# Fitting a small helical binder to a Treponema bryantii protein

The surface this binder covered is a patch of helices and an adjoining loop on an S-layer homology domain-containing protein from Treponema bryantii. The helices present phenylalanine and tyrosine rings alongside charged side chains, while the loop offers small nonpolar residues and exposed backbone.

Target sequence: MEEEEISVGEFVSRLFELRFRTAAVKPAQSATEDILRYGHYRGWLEDQDERYPNATLNRQTAARIIHQFLKLECNVPDLADIAPALRLRDLYNCRACAEHIAQVYTRGIIKEESDFSDSSNNPVLLFNHLAPVTKTEAQKILEQLLKLIA

Starting binder, a 67-residue minibinder: NPEKEFEKLIKKIKDPKLRKAAEKMFEDFKKALKKRKGDGDDDDENEEFSRFMFRFFRKLFGDYVDQ

Structure prediction before any mutation:
């Protein structure tokens, strides 16, 4: 599928706008560089996010940024029960990412990328943590986030 | 003093919902600065943090101060 990929910077700018979801008048649009510096200072972004804003966003990076944004910017506590995420066969393929993936998947913010059975009738759920995030997928993610923090 | 400059800016915002958003950001800033000082972060880094945050908030809300 030839859908356009979203950059880290574009996603973060869209994510930051959710902070003003209840205001009648949106504040002035900030430069992406400033939003990235802000998120880094707040702790929900890392150095590489600020350093490489034009990098293609992949699903593990989205999971990390969203999880940290919820916790540190929105004060949304972690779920204690992440049992649904344990069905992802590739959850621990990135040990550093697994915590973030478990939270965003269990909350329904990011769906599994693959859902198929192998030839032995075993269901296979995959997150595909290195897959790029398209602009269409990013919009769906942001819509789920809005429902959660509304 | 950056905290006083934040308070002056917030008081000039006329839209009550935008003012509430700015107040929330100011409270988050105060908590973050207190944590940084409590963790022993460098005074120069904390000054840079505060200067950035004030300029950032001024850019966000400055056009609504006179409305």
């Amino acid at each position: 599928m030839e859908e356009e990929e979203i950059s880290v910077g574009e996603f973060v700018s869209r994510l930051f706008e959710l902070r003003f979801r209840t205001a009648a008048v949106k504040p002035a649009q900030s430069a992406t560089e400033d939003i990235l510096r802000y998120g880094h200072y707040r702790g929900w972004l890392e150095d590489q996010d600020e350093r490489y804003p034009n990098a293609t966003l992949n699903r593990q990076t989205a999971a990390r940024i969203i999880h940290q944004f919820l916790k540190l910017e929105c004060n949304v506590p972690d779920l204690a029960d992440i049992a649904p995420a344990l069905r992802l066969r590739d959850l621990y393929n990135c040990r550093a990412c697994a915590e973030h993936i478990a939270q965003v998947y269990t909350r329904g913010i990011i769906k599994e990328e693959s859902d198929f059975s192998d030839s032995s009738n075993n269901p296979v759920l995959l997150f595909n943590h290195l897959a790029p995030v398209t602009k269409t997928e990013a919009q769906k993610i942001l819509e789920q986030l809005l429902k959660l923090i509304a | 003093n950056p905290e006083k400059e934040f308070e002056k800016l917030i008081k000039k915002i006329k839209d009550p919902k935008l003012r509430k958003a700015a107040e929330k950001m100011f409270e988050d800033f105060k908590k973050a600065l207190k944590k940084r000082k409590g963790d022993g972060d460098d005074d120069d880094e904390n000054e840079e943090f505060s200067r950035f945050m004030f300029r950032f908030f001024r850019k966000l809300f400055g056009d609504y101060v006179d409305q």

Nothing here was measured: the structures are predictions, and every rise or fall in binding is a computational judgment of the modelled interface.

At the start, the binder's third helix laid F49, F52, M53 and F56 along the target helix bearing D34, Y38 and Y41. Its second helix brought A21 and M25 against target F20, and binder Y64 reached the target loop at V25 and K26. Each new design was made by mutating the best design so far.

## The aromatic patch and its edges

The first design combined F52Y, M53L and Y64Q, and computed binding went down sharply. All three sit on the binder's third helix. F52 had rested against target D34, R37, Y38 and Y41, M53 against target Y38, Y41 and R42, and Y64 had hydrogen bonded to the target loop. The variant could not be placed reliably on the target, and the loss cannot be assigned to any one mutation.

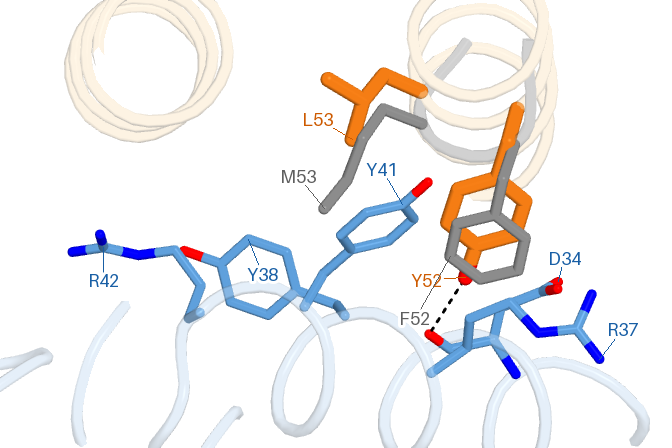
F52Y and M53L near target D34, R37, Y38, Y41 and R42, with old side chains in gray, new ones in orange and target residues in blue. Only one of the repeated predictions is pictured each time, with dashes for its possible hydrogen bonds; the discussion ignores those that don't recur across predictions.

R36Y, alone on the binder's second helix, also brought a large drop in computed binding. The arginine had only grazed target Y41, and the tyrosine did the same. Contacts disappeared elsewhere, including binder L18 with target P27 and binder M53 with target R42, but the local contacts do not explain so large an effect.

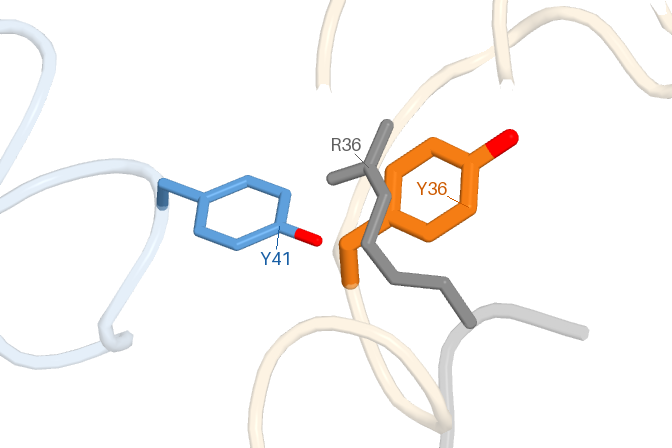
R36Y beside target Y41, with the old binder laid onto the new pose.

With F52L, L60R and F61L, computed binding fell far below that of the start, and no dependable pose emerged. Binder L60 had touched target F16 and P27, while binder F61 had met target F20. Removing two rings from the third helix and putting a charge among nonpolar neighbors may have been too much for this greasy patch.

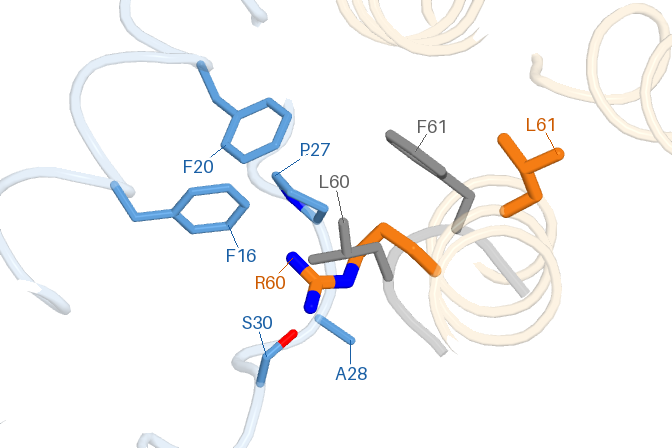
L60R and F61L laid onto the earlier pose, near target F16, F20, P27, A28 and S30.

The single mutation F56P sent computed binding steeply down. The phenylalanine had reached from the third helix to target F16, S30, D34, I35 and Y38, and the variant had no trustworthy placement. Proline offers much less surface and cannot donate a helical backbone hydrogen bond, so both lost packing and a disturbed helix are plausible causes.

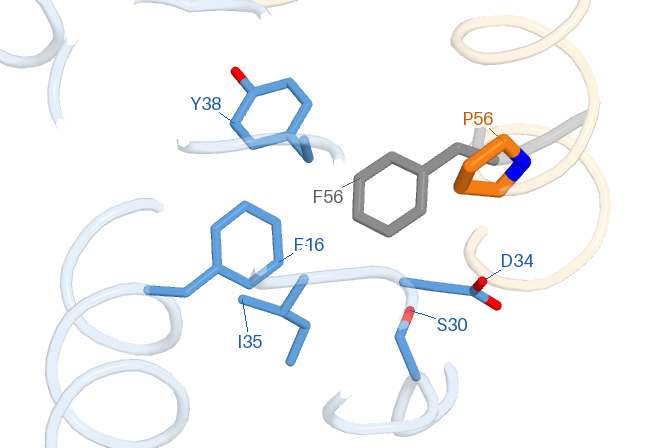
F56P laid onto the earlier pose, near target F16, S30, D34, I35 and Y38.

The single mutation A21L sent computed binding up. On the second helix, alanine had reached only target F20, whereas leucine also lay against target R19. Arginine has a nonpolar stalk below its charged tip, and the longer leucine probably made use of it. Binder D28 also no longer sat close to the like charge of target E73, which may have helped. A21L was carried forward in the new best design so far.

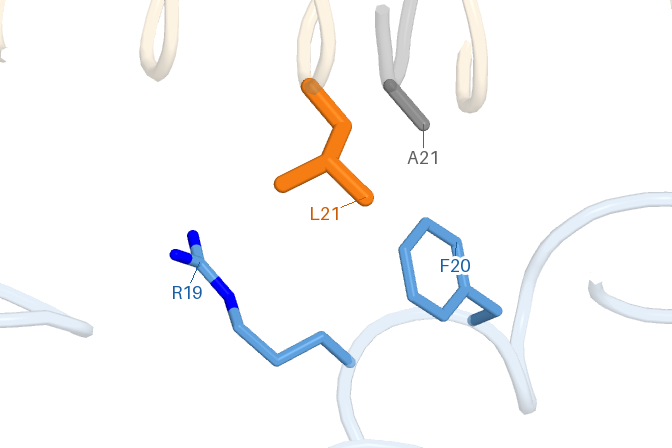
A21L beside target R19 and F20.

## The methionine contacts and the surrounding rim

Computed binding went down when M25F, M53F and Y64F were added. Binder F25 touched target F16, R19 and F20 but gave up the methionine's contact with Y38, and binder F53 found no lasting partner. In the best design so far, binder Y64 hydrogen bonded to the target backbone at K26, P27 and A28. Phenylalanine, which lacks the hydroxyl, kept only a contact with target V25.

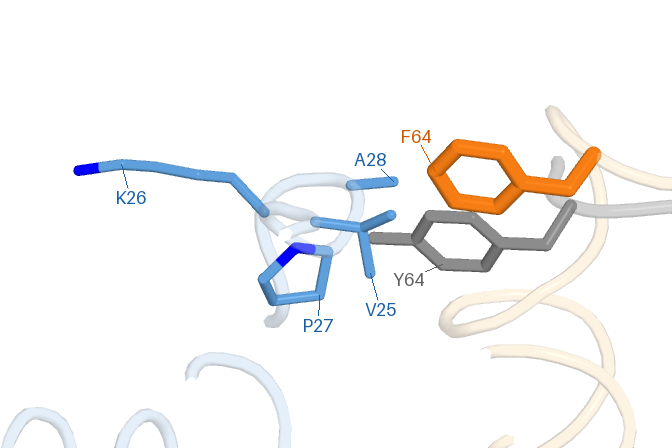
Y64F beside target V25, K26, P27 and A28.

The combination of F29Y, F49L and M53F lowered computed binding greatly. Binder F29 had made no consistent target contact, F49 had leaned on target Y41, and M53 had fitted among target Y38, Y41 and R42. A rigid ring may suit that last site less well than flexible methionine, though without a reliable pose this remains a guess.

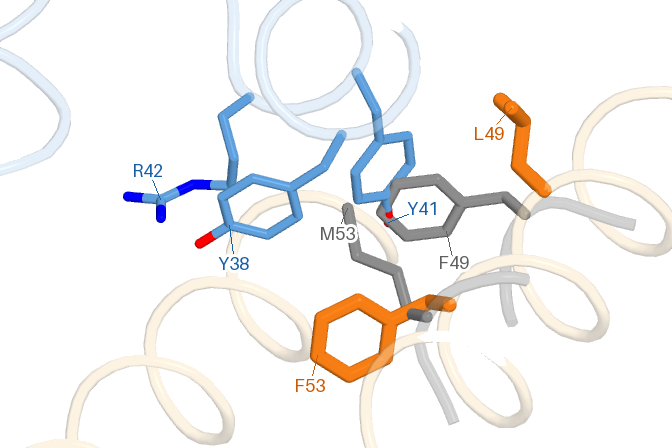
M53F and F49L near target Y38, Y41 and R42.

Next came D15N, D28V and F49Q, and computed binding dropped a long way. In a binder loop, N15 lost the aspartate's hydrogen bond to the backbone of target A24. Binder V28 still touched target R42 but could not keep the salt bridge, while binder Q49 stayed against target Y41. The lost polar interactions are possible causes, as is the separation of binder M25 from target F16.

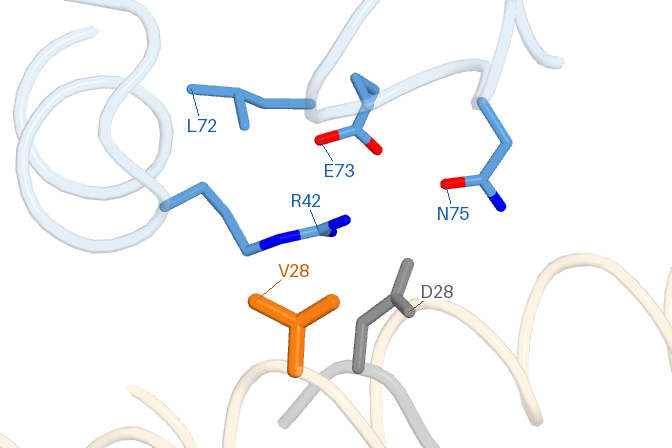
D28V near target R42, L72, E73 and N75.

K24S, E48V and Y64S together took computed binding far down. Binder K24 had touched target N75, E48 had brushed target Y41, and Y64 had lain along the target loop. None of the shorter replacements held a contact. The binder shifted, pulling its L21 away from target R19, which suggests that these outer residues had helped to position it.

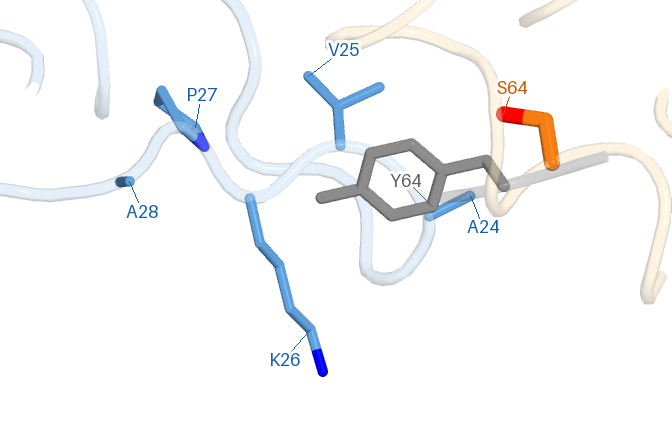
Y64S beside target A24, V25, K26, P27 and A28.

For L21V, M25F and K59R, computed binding went down. Binder R59 preserved the salt bridge to target D34, so the changes on the second helix look more suspect. There the shorter V21 kept target F20 but no longer reached R19, and binder F25 kept target Y38 but lost F16.

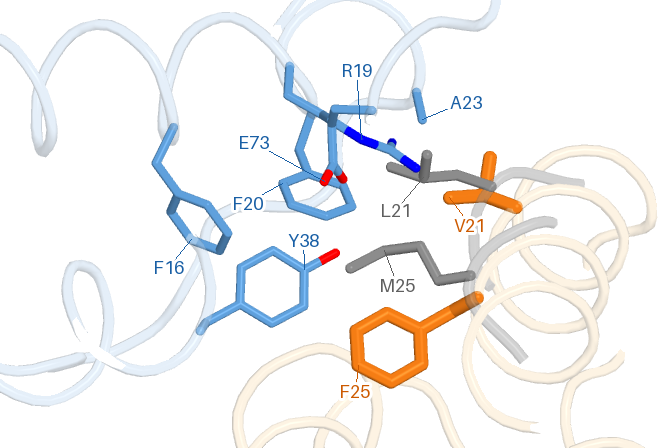
M25F and L21V near target F16, R19, F20 and Y38.

On its own, M25A caused a large fall in computed binding. Methionine had spanned the rings of target F16 and Y38, and alanine held on to neither. With no other mutation involved, this is good evidence that binder position 25 mattered, probably because a long nonpolar side chain filled the space beside those rings.

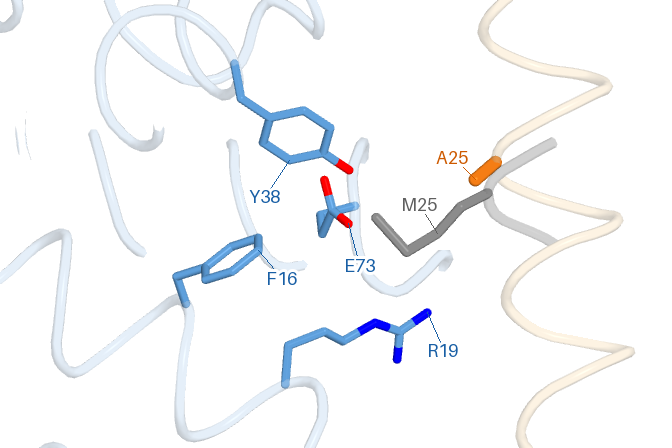
M25A near target F16, R19, Y38 and E73.

A design carrying K17H, F52Y and F56Y saw computed binding go down heavily. Binder K17 had touched target T22, and both phenylalanines had pressed against the target helix around D34 and Y38. Tyrosine adds only a hydroxyl, but a buried hydroxyl needs room and a hydrogen bond partner. Either might have been lacking, although the pose was too uncertain to tell.

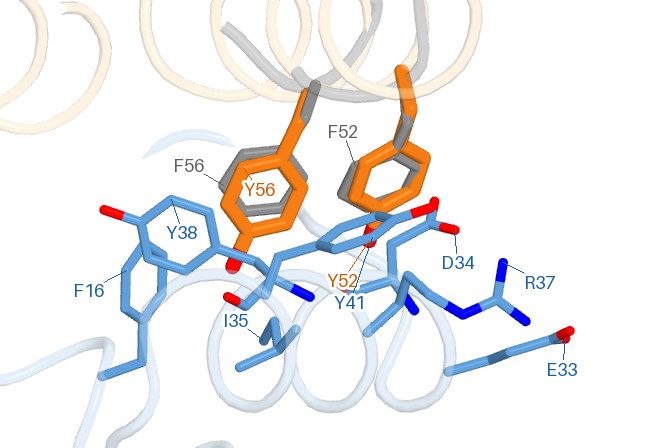
F56Y and F52Y laid onto the earlier pose, near target F16, D34, I35, R37, Y38 and Y41.

## Where the target helix meets the loop

With L18R, F49I and Y64W, computed binding went up. The binder shifted, and its W64 left the tyrosine's site along target V25 to A28 to lie against target F20 and hydrogen bond to its backbone. Binder R18 traded leucine's contacts with target F20 and A23 for a hydrogen bond to the backbone of target R21. Binder I49 stayed on target Y41.

Backbone carbonyls near the end of a helix often lack partners, so the donors on tryptophan and arginine may have suited this spot. The gains apparently outweighed losses such as binder M25 with target F16, though no single mutation can take the credit. All three joined A21L in the best design so far.

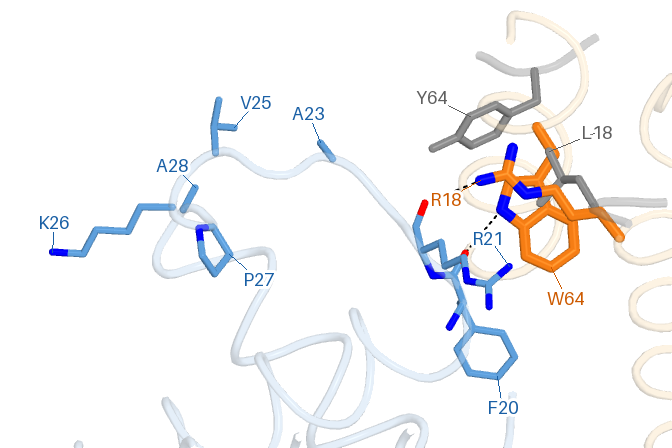
Y64W and L18R near target F20, R21, A23 and V25 to A28.

K17A, D28A and W64F drove computed binding sharply down. Binder K17 and D28 had little contact left to lose in this pose. Phenylalanine, however, lacks tryptophan's ring NH, and binder F64 left target F20 and merely skimmed V25. As the pose shifted, binder R18 lost its hydrogen bond too. That points toward W64F without isolating it.

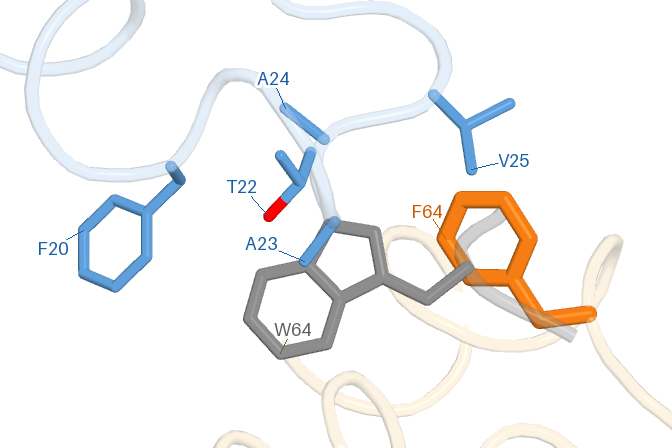
W64F near target F20, T22, A23, A24 and V25.

Computed binding fell steeply with R18V, M25F and I49L. Binder F25 spread across target F16, R19, F20 and Y38, and binder L49 remained on target Y41. But the binder moved: its V18 touched target V25 in place of bonding to R21, and its W64 came away from target F20. Broader nonpolar contact seemingly did not make up for the missing hydrogen bonds.

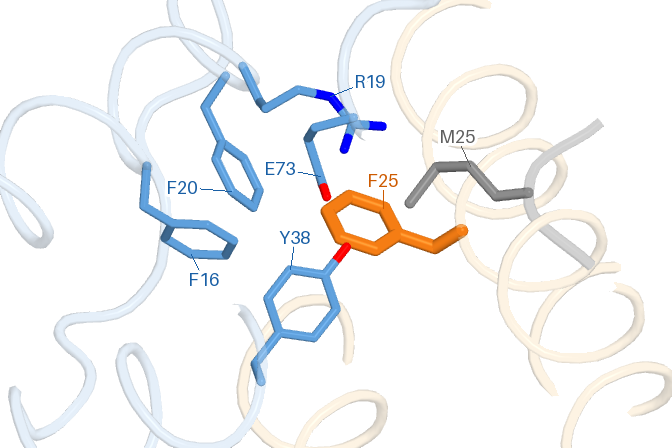
M25F near target F16, R19, F20, Y38 and E73.

After R18V, I49M and W64Y, computed binding was down. Binder M49 kept target Y41, and binder V18 again settled on target V25. In the shifted pose, binder Y64 returned to the target loop and hydrogen bonded to the backbone of K26. That alternative anchor may explain why the loss was smaller than in the previous design.

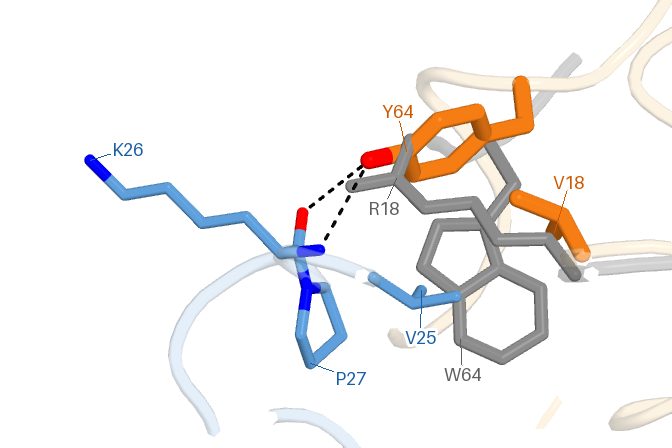
W64Y and R18V near target V25, K26 and P27, with the old binder laid onto the new pose.

K24E, I49E and F52R produced a large decline in computed binding. None of the new side chains stayed in contact with the target, and the displaced binder lost the hydrogen bonds from its R18 and W64. Charges at binder positions 49 and 52 were probably costly to bury against the target's tyrosines, and R52 may also have been repelled by target R37.

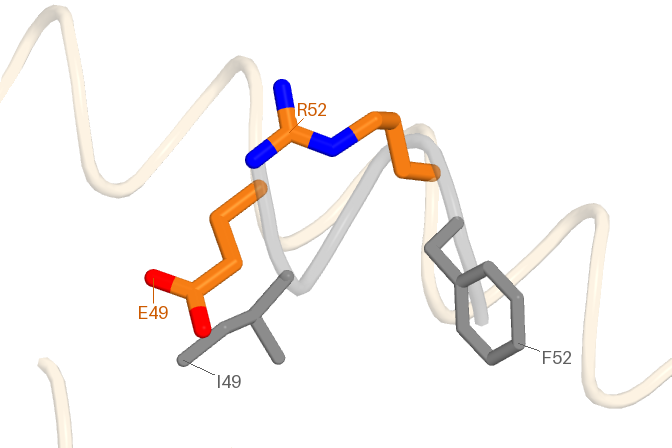
F52R and I49E, with the old binder laid onto the new pose and no target residue close enough to be drawn.

## The interface as a whole

The best design overall carried L18R, A21L, F49I and Y64W. Its computed binding was far above that of the start, and its interface was predicted with confidence.

Final binder sequence: NPEKEFEKLIKKIKDPKRRKLAEKMFEDFKKALKKRKGDGDDDDENEEISRFMFRFFRKLFGDWVDQ

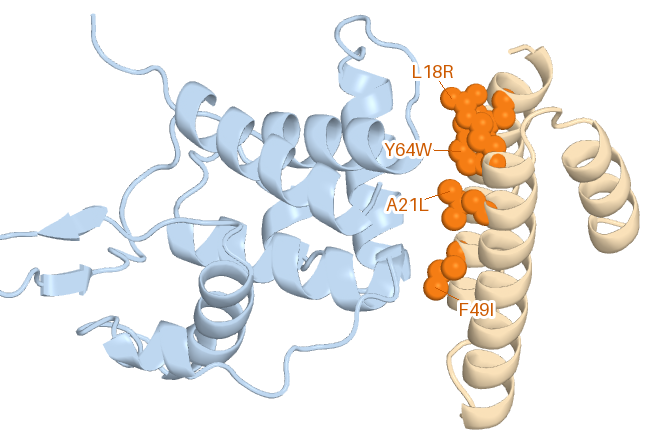
The final complex, with the target in pale blue, the binder in pale orange and side chains that differ from the start as orange spheres.

The predictions favored a nonpolar binder face over target F16, F20, Y38 and Y41. Its center was phenylalanine at binder positions 52 and 56 and methionine at 25 and 53. Binder I49, F57 and L60 added support, and binder K59 formed a salt bridge with target D34. At binder position 21, the preference was for leucine, long enough to reach target R19 as well as F20.

At the edge, the predictions favored side chains that hydrogen bond to exposed target backbone. The best arrangement had binder R18 and W64 engaging target R21 and F20 respectively, although those mutations arrived together with F49I.

The clearest things to avoid, each tested alone, were proline at binder position 56, alanine at 25 and, for unclear reasons, tyrosine at 36. Combined mutations gave softer warnings against charges at 49, 52 or 60, tyrosine at 52 or 56, phenylalanine in place of either methionine, and a side chain at 64 that cannot both reach the target backbone and hydrogen bond to it.